# A minibinder against a Serratia marcescens fimbrial chaperone

A leucine flanked by a lysine and two aromatic residues marked the middle of the site, on a strand near the start of the target chain. The target was a fimbrial biogenesis chaperone from Serratia marcescens, possibly a single domain of it.

Target sequence: MLITVQNKIKLFYRPKTLSRDEAIDAYKKIHFSLKGKTLEAKNPSPFYVSFYSVSIDGKEVKEVDMIAPQSTKKWLLPQEAHGKEIKWQAINDYGGVTRAISAPL

Starting binder, 85 residues: GNKPLELARIVAEEIRARLEARGARVLRIEATRVGGYAEIRWIYRTSRKPPKIDPKRALVVPPELDDGSAEPLPSLANLLATLDQ

Modelled complex:
């Protein structure tokens, strides 16, 4: 039986001077803030961070996809959010999922 | 530059080769630039059980890999191993 399959992946270009050990911890350095409907992330690291999951007080925020090196990115949420804790996981260099980390908002 | 796109095209051809080696018919494979990174999309027909590829998966490719001087990255090796299933 023949089936049709469609796939997509991202490809990030990383200078060799950047450490793989530092890449592992880059997702931990992201700083999130929330104002009304706007969720903001600051990525101080020199690495792309691709998010596997993001939740605010246990409720998934599906809009959060990725953030570029040394950048700030904003997402407009479908409704105003106010929460005390954000929790997230990233995609690591092996294509796997990192441990979840939490921070206050 | 366009280094992410250039490397994405090289990876795309490797994906095609591995799929075809396992009897798949590749209908389309595209590499496109998205800001500072690239995306690779492919469509194929097969009678084999397709490997599971997480759509959130990312490859990290250093600049030196395209000239043979860099060590292989685990993400690329893992993708290729998945395609060989």
């Amino acid at each position: 039986m023949l089936i049709t399959v469609q796939n997509k992946i991202k490809l990030f270009y990383r200078p060799k001077t950047l450490s793989r050990d530092e890449a592992i911890d880059a997702y931990k350095k992201i700083h999130f803030s929330l104002k009304g409907k706007t969720l903001e992330a600051k990525n101080p690291s020199p690495f792309y961070v691709s998010f596997y999951s993001v939740s605010i007080d246990g409720k998934e925020v599906k809009e959060v996809d990725m953030i570029a090196p040394q950048s700030t990115k904003k997402w407009l949420l479908p409704q105003e959010a106010h929460g005390k804790e954000i929790k997230w996981q990233a995609i690591n260099d092996y294509g796997g999922v990192t441990r979840a980390i939490s921070a206050p908002l | 530059g366009n280094k992410p796109l250039e490397l994405a095209r090289i990876v795309a051809e490797e994906i095609r080769a591995r799929l075809e080696a396992r009897g798949a018919r590749v209908l389309r494979i595209e590499a496109t630039r998205v800001g500072g990174y690239a995306e690779i999309r492919w469509i194929y027909r097969t009678s084999r059980k397709p490997p599971k590829i997480d759509p959130k998966r990312a490859l990290v490719v250093p600049p030196e890999l395209d000239d043979g001087s860099a060590e292989p990255l685990p993400s690329l090796a893992n993708l290729l191993a998945t395609l060989d299933q």

The binder's second and third strands paired with that target strand, while its first helix rested on target Leu11 and Tyr13. All structures and binding effects here were computed, and only experiments could confirm them.

Each step altered the baseline, meaning the best design so far. Residues belong to the binder unless marked as the target's.

## Step 1: arginine in place of Asn78

The change was predicted to be tolerated. Both side chains hydrogen-bonded from the second helix to the backbone of target Tyr94, so either donor apparently served. The baseline stood.

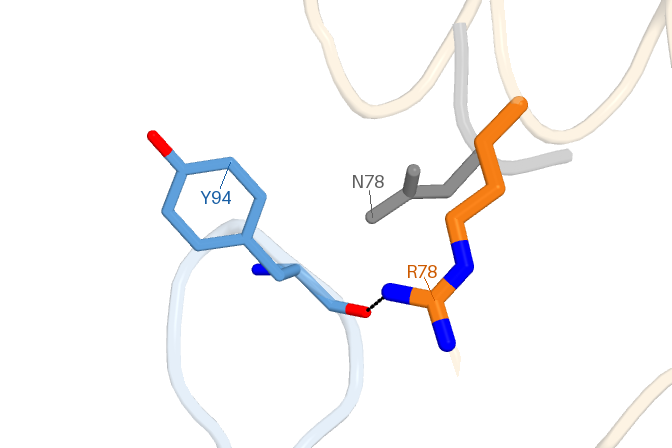
Arginine in place of Asn78 beside target Tyr94, with the old side chain gray, the new one orange and target residues blue. The close-ups each come from a single predicted structure, whose polar contacts are dashed; the text goes by what most predictions agree on, which may be fewer bonds.

## Step 2: valine in place of Pro4

This variant performed on a par with the baseline in silico and was not kept. In the first helix, proline had touched target Tyr13, and valine reached target Leu11 too. Arg41 also lost its proximity to the like-charged target Lys8, without evident benefit.

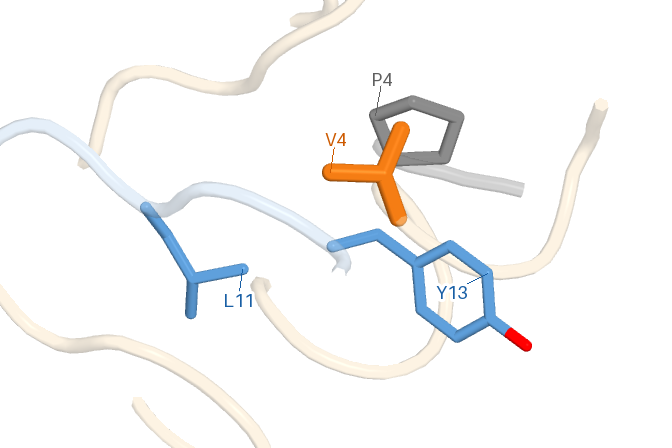
Valine in place of Pro4, with target Leu11 and Tyr13.

## Step 3: glutamate in place of Thr46, alanine in place of Val61, aspartate in place of Glu64

The three were predicted to be tolerated together, leaving the baseline unchanged. Glu46 kept the backbone bond to target Ile3 but not the packing. Ala61 lost contact with target Leu11 and backbone bonds to target Phe12 and Arg14, and Asp64 touched target Lys16 without a hydrogen bond. The contacts did not explain why these losses cost so little.

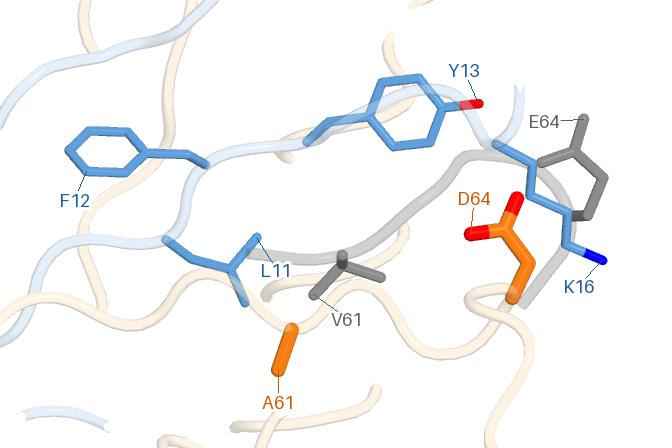
Alanine in place of Val61 and aspartate in place of Glu64, with target Leu11, Phe12, Tyr13 and Lys16.

## Step 4: glutamate in place of Ile53

Predicted binding was about the same, and the change was dropped. Both residues lay against target Asn7, suggesting that this loop position did not need a hydrophobic side chain.

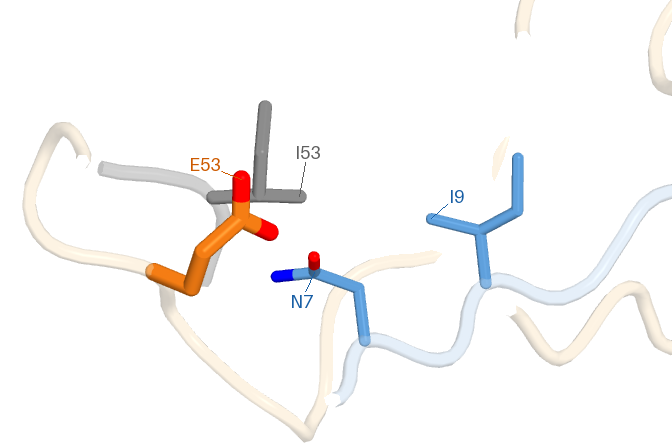
Glutamate in place of Ile53, with target Asn7 and Ile9.

## Step 5: valine in place of Ala58

Valine neither outperformed nor underperformed alanine in silico. It extended this loop residue's contact from target Phe12 to target Lys10 and Ile91, but the added packing did not displace the baseline.

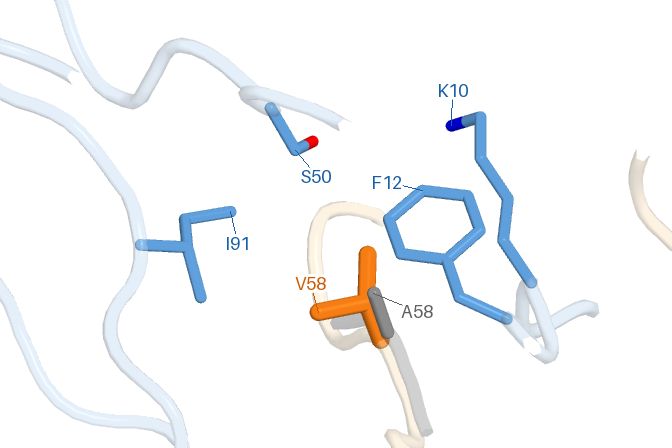
Valine in place of Ala58, with target Lys10, Phe12, Ser50 and Ile91.

## Step 6: asparagine in place of Ser75

This second-helix change was predicted to be neutral and was set aside. Asparagine kept one hydrogen bond to the backbone of target Asp93 and lost the bond between the two backbones. New packing on target Asp93 and Tyr94 may have compensated.

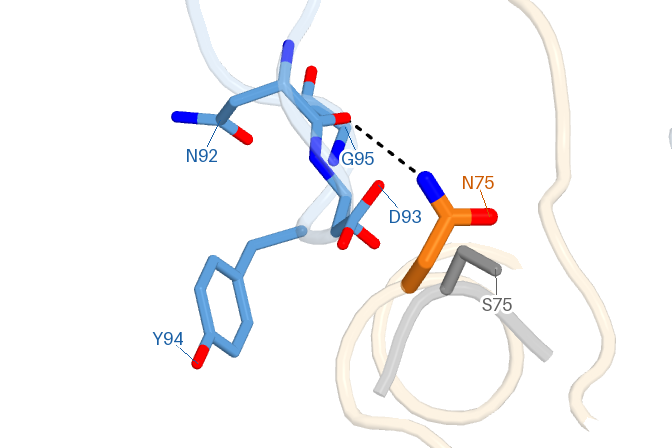
Asparagine in place of Ser75, with target Asn92, Asp93, Tyr94 and Gly95.

## Step 7: leucine in place of Ile15

The swap was predicted to be tolerated, and the baseline held. Isoleucine only grazed target Ile9 from the first helix and leucine made no lasting contact, so little was probably at stake.

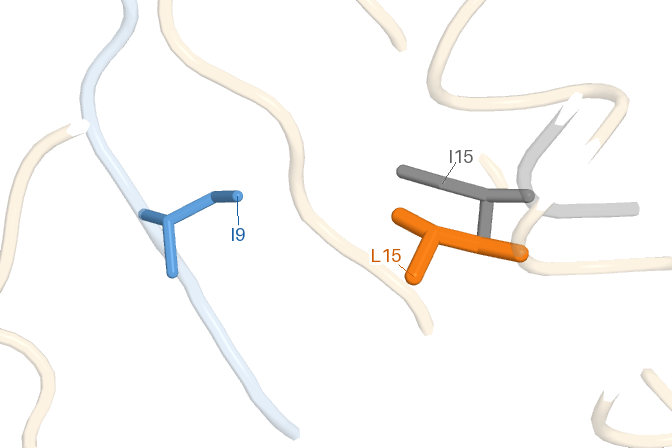
Leucine in place of Ile15, with target Ile9.

## Step 8: alanine in place of Arg41, threonine in place of Arg45, valine in place of Pro50

This design was predicted to bind more tightly and became the baseline. On the second strand, Ala41 still touched target Lys8 but removed a neighboring positive charge, and Glu39 now met that lysine with a salt bridge. Thr45 traded a hydrogen bond to target Thr4 for packing on target Leu2 and Thr4. Loop residue Val50 covered target Ile3 and Val5, as proline had.

Better charge matching was a plausible reason, though no change was isolated and easing the repulsion in step 2 had not helped. The third strand also sat one residue over in this model, with Val60 taking Leu59's backbone bonds to target Lys10 and Phe12.

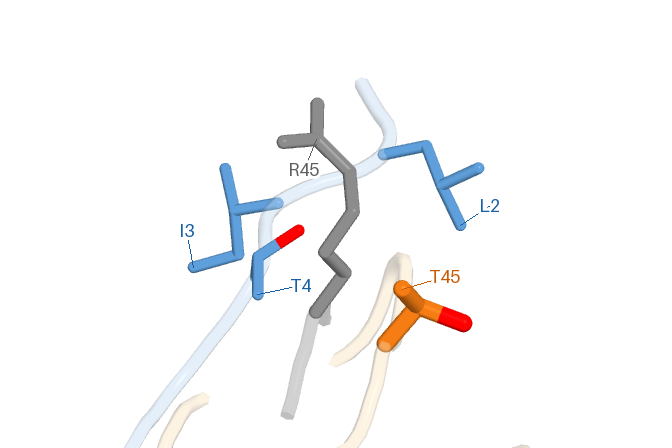
Threonine in place of Arg45, with target Leu2, Ile3 and Thr4.

## Step 9: proline in place of Ala38, asparagine in place of Glu39, isoleucine in place of Lys56

The set was predicted to be severely damaging and was discarded. No reliable complex emerged, so any explanation rested on the old contacts. Proline lacks the amide hydrogen for strand pairing, which Ala38 had made with target Leu11. Asparagine could not replace the salt bridge to target Lys8, nor isoleucine the hydrogen bond to the backbone of target Tyr52.

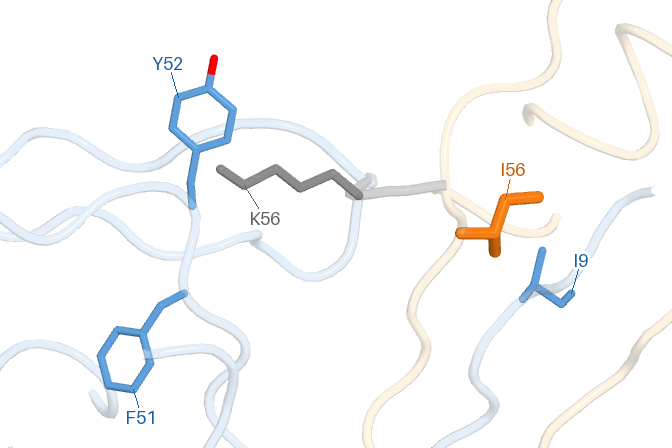
Isoleucine in place of Lys56, laid onto the earlier design's pose, with target Ile9, Phe51 and Tyr52.

## Step 10: leucine in place of Ala38, lysine in place of Arg57, aspartate in place of Glu64

The variant underperformed by a wide margin in silico and was dropped. Leu38 kept its backbone bond and packed on target Leu11, but Val11 lost that contact, perhaps through crowding. Lys57 touched target Tyr52, giving up arginine's packing on target Ile91 and its bond to the backbone of target Gly95. Asp64 hardly reached target Lys16, although aspartate had been tolerated in step 3.

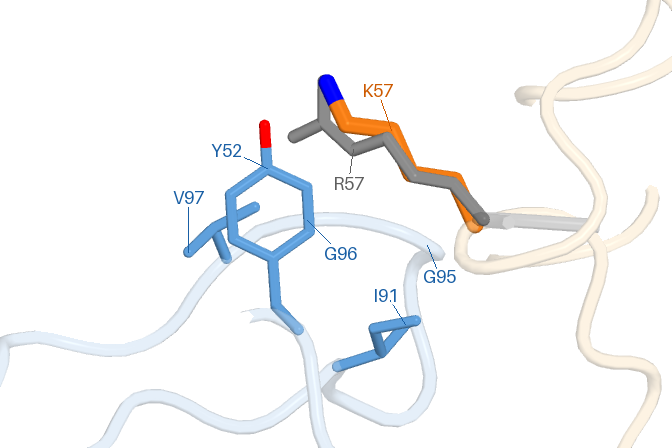
Lysine in place of Arg57, with target Tyr52, Ile91, Gly95, Gly96 and Val97.

## Step 11: tryptophan in place of Leu59, asparagine in place of Val60, glutamate in place of Val61

Weaker binding was predicted, so the baseline remained. Trp59 stayed on target Phe12 but exchanged target Ile91 for Lys10. Asn60 lost valine's backbone bonds and its packing on target Ile9 and Leu11, while Glu61 left target Arg14. Polar residues may have loosened the third strand's pairing.

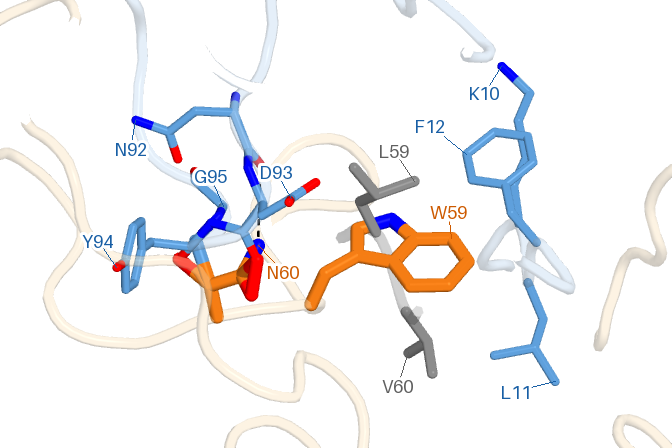
Tryptophan in place of Leu59 and asparagine in place of Val60, with the old binder laid onto the new pose near target Lys10, Leu11, Phe12 and Tyr94.

## Step 12: tryptophan in place of Ile40

This change alone was predicted to be highly damaging and was not kept. Ile40, in the second strand, had both paired with and packed on target Ile9. Tryptophan yielded no dependable pose, possibly because its ring was too large.

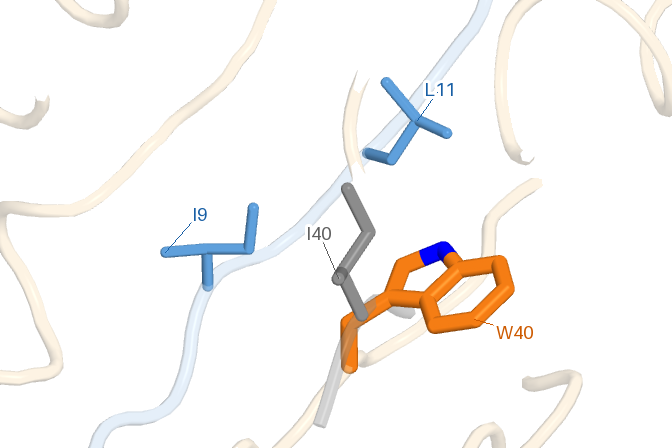
Tryptophan in place of Ile40, with target Ile9 and Leu11.

## Step 13: asparagine in place of Ile40

Asparagine was predicted to bind far more weakly, again without a reliable pose, and isoleucine stayed. Since a small polar residue fared as poorly as a bulky aromatic, the spot beside target Ile9 seemed to need both moderate size and hydrophobicity.

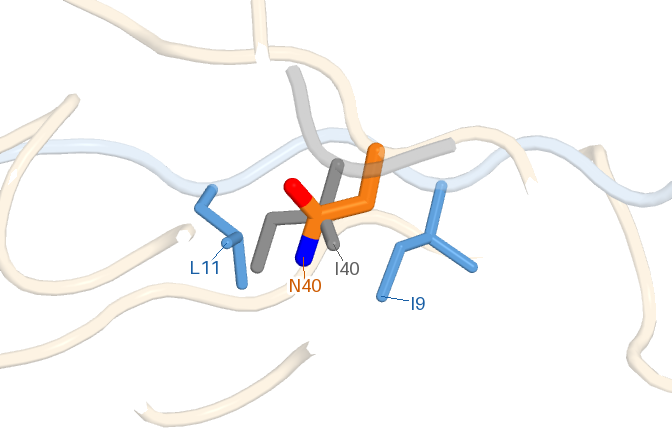
Asparagine in place of Ile40, with target Ile9 and Leu11.

## Step 14: phenylalanine in place of Pro62

The variant outperformed the baseline in silico and replaced it. Proline had only packed on target Leu11. Phenylalanine kept that contact, reached target Tyr13 and formed backbone bonds with target Phe12 and Arg14. Restoring an amide hydrogen probably extended the third strand's pairing, while the ring covered nonpolar surface.

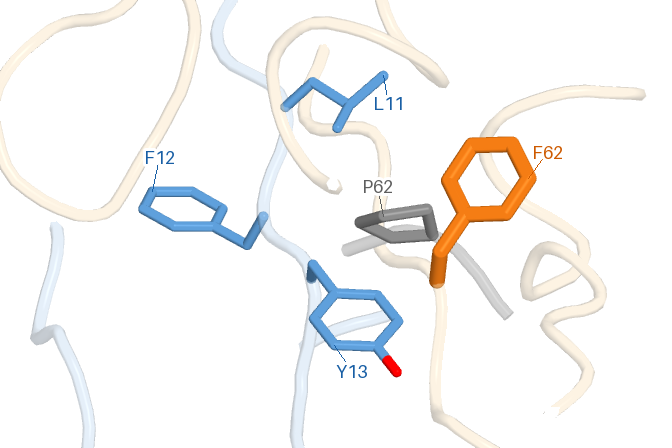
Phenylalanine in place of Pro62, with target Leu11, Phe12 and Tyr13.

## Step 15: leucine in place of Val50, lysine in place of Phe62, tyrosine in place of Ser75

Much weaker binding was predicted, and none of the three was retained. Leu50 came away from target Ile3 and Val5. Lys62 lost phenylalanine's packing and backbone bonds, only brushing target Arg14, which hinted that an amide hydrogen alone was not enough. Tyr75 lay on target Tyr94 as serine had.

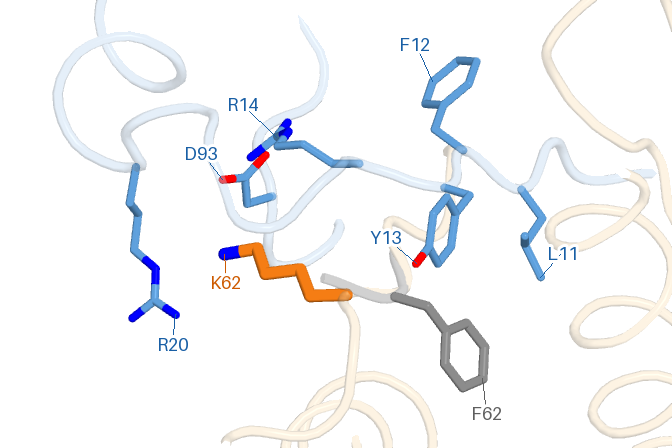
Lysine in place of Phe62, with target Leu11, Phe12, Tyr13 and Arg14.

## Step 16: arginine in place of Pro63

The change was predicted to be advantageous and entered the baseline. Its own contacts did not explain why, since proline barely met target Arg14 and arginine only skimmed target Tyr13 and Arg14. Removing proline may have let the third strand settle. Elsewhere, Ser75 and Asn78 regained bonds to the backbone of target Asp93 and Tyr94, though Phe62 left target Tyr13.

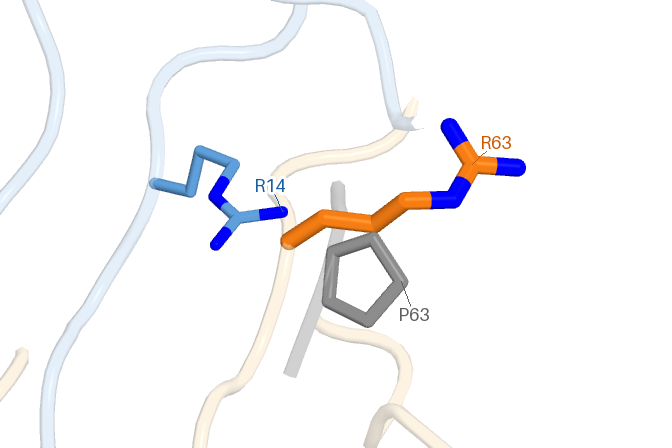
Arginine in place of Pro63, with target Arg14.

## Step 17: lysine in place of Glu39, lysine in place of Leu59, phenylalanine in place of Leu73

This combination underperformed in silico and was left behind. Lys39 lost contact with target Lys8, as like charges might. Lys59 preserved leucine's packing and added hydrogen bonds to the backbone of target Ile91 and Asn92. Loop residue Phe73 stayed on target Asp93 but traded target Arg20 for Tyr94. Charge reversal was a plausible but untested cause.

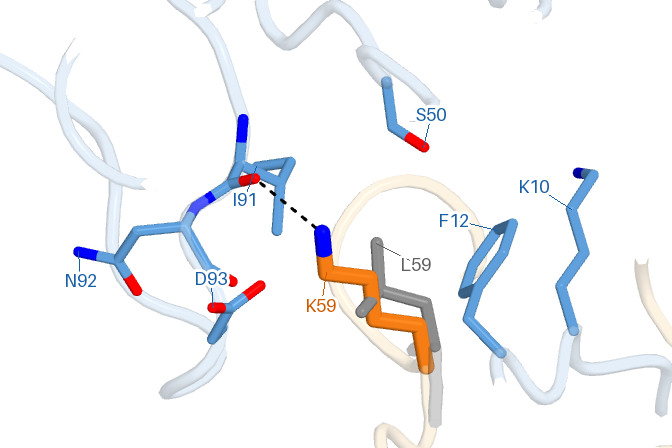
Lysine in place of Leu59, with target Lys10, Phe12, Ile91 and Asn92.

## Step 18: asparagine in place of Leu7, glutamate in place of Asp54, asparagine in place of Glu64

The design was predicted to bind more weakly, so the baseline stood. In the first helix, Asn7 lost leucine's contact with target Leu11. Glu54 gained a hydrogen bond to target Tyr52. Asn64 paired with the backbone of target Arg14 and Lys16 but lost packing on target Tyr13, Pro15 and Lys16. Reduced nonpolar contact may have outweighed the new bonds.

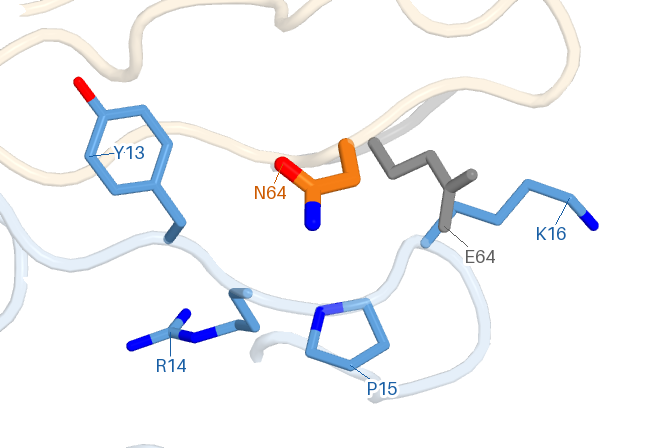
Asparagine in place of Glu64, with target Tyr13, Arg14, Pro15 and Lys16.

## The resulting design

The best design came from step 16 and carried Ala41, Thr45, Val50, Phe62 and Arg63. It far outperformed the start in silico, with a confidently predicted interface.

Final sequence: GNKPLELARIVAEEIRARLEARGARVLRIEATRVGGYAEIAWIYTTSRKVPKIDPKRALVVFRELDDGSAEPLPSLANLLATLDQ

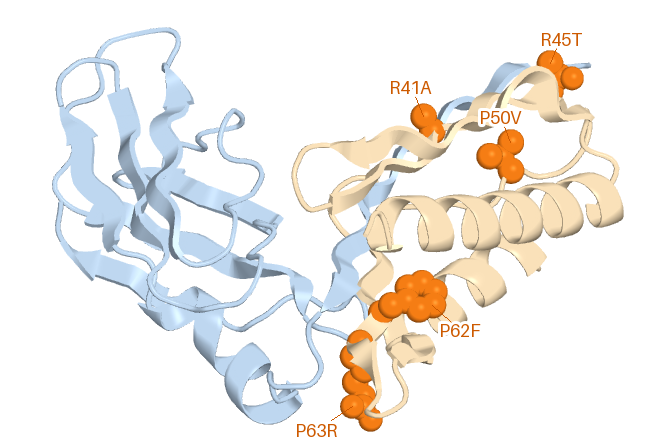
The final complex, with the target pale blue, the binder pale orange and side chains differing from the start as orange spheres.

## What the predictions favored

The models favored backbone pairing along both edges of the target strand: binder positions 38 to 46 against target Leu11 to Ile3, and 60 to 64 against target Lys10 to Arg14. The clearest side-chain preferences, each from single changes, were isoleucine at 40, phenylalanine over proline at 62 and arginine over proline at 63.

Combined changes pointed less firmly to nonpolar Leu7 and Val60 on target Leu11, compact Ala38 and Val50, acidic Glu39 with neutral Ala41 beside target Lys8, and Arg57 reaching target Gly95. Positions 4, 15, 53, 58, 75 and 78 each accepted a substitution without gain.

The predictions argued against proline within the paired strands, bulk or polarity at 40, positive charge facing target Lys8, and polar replacements around target Leu11.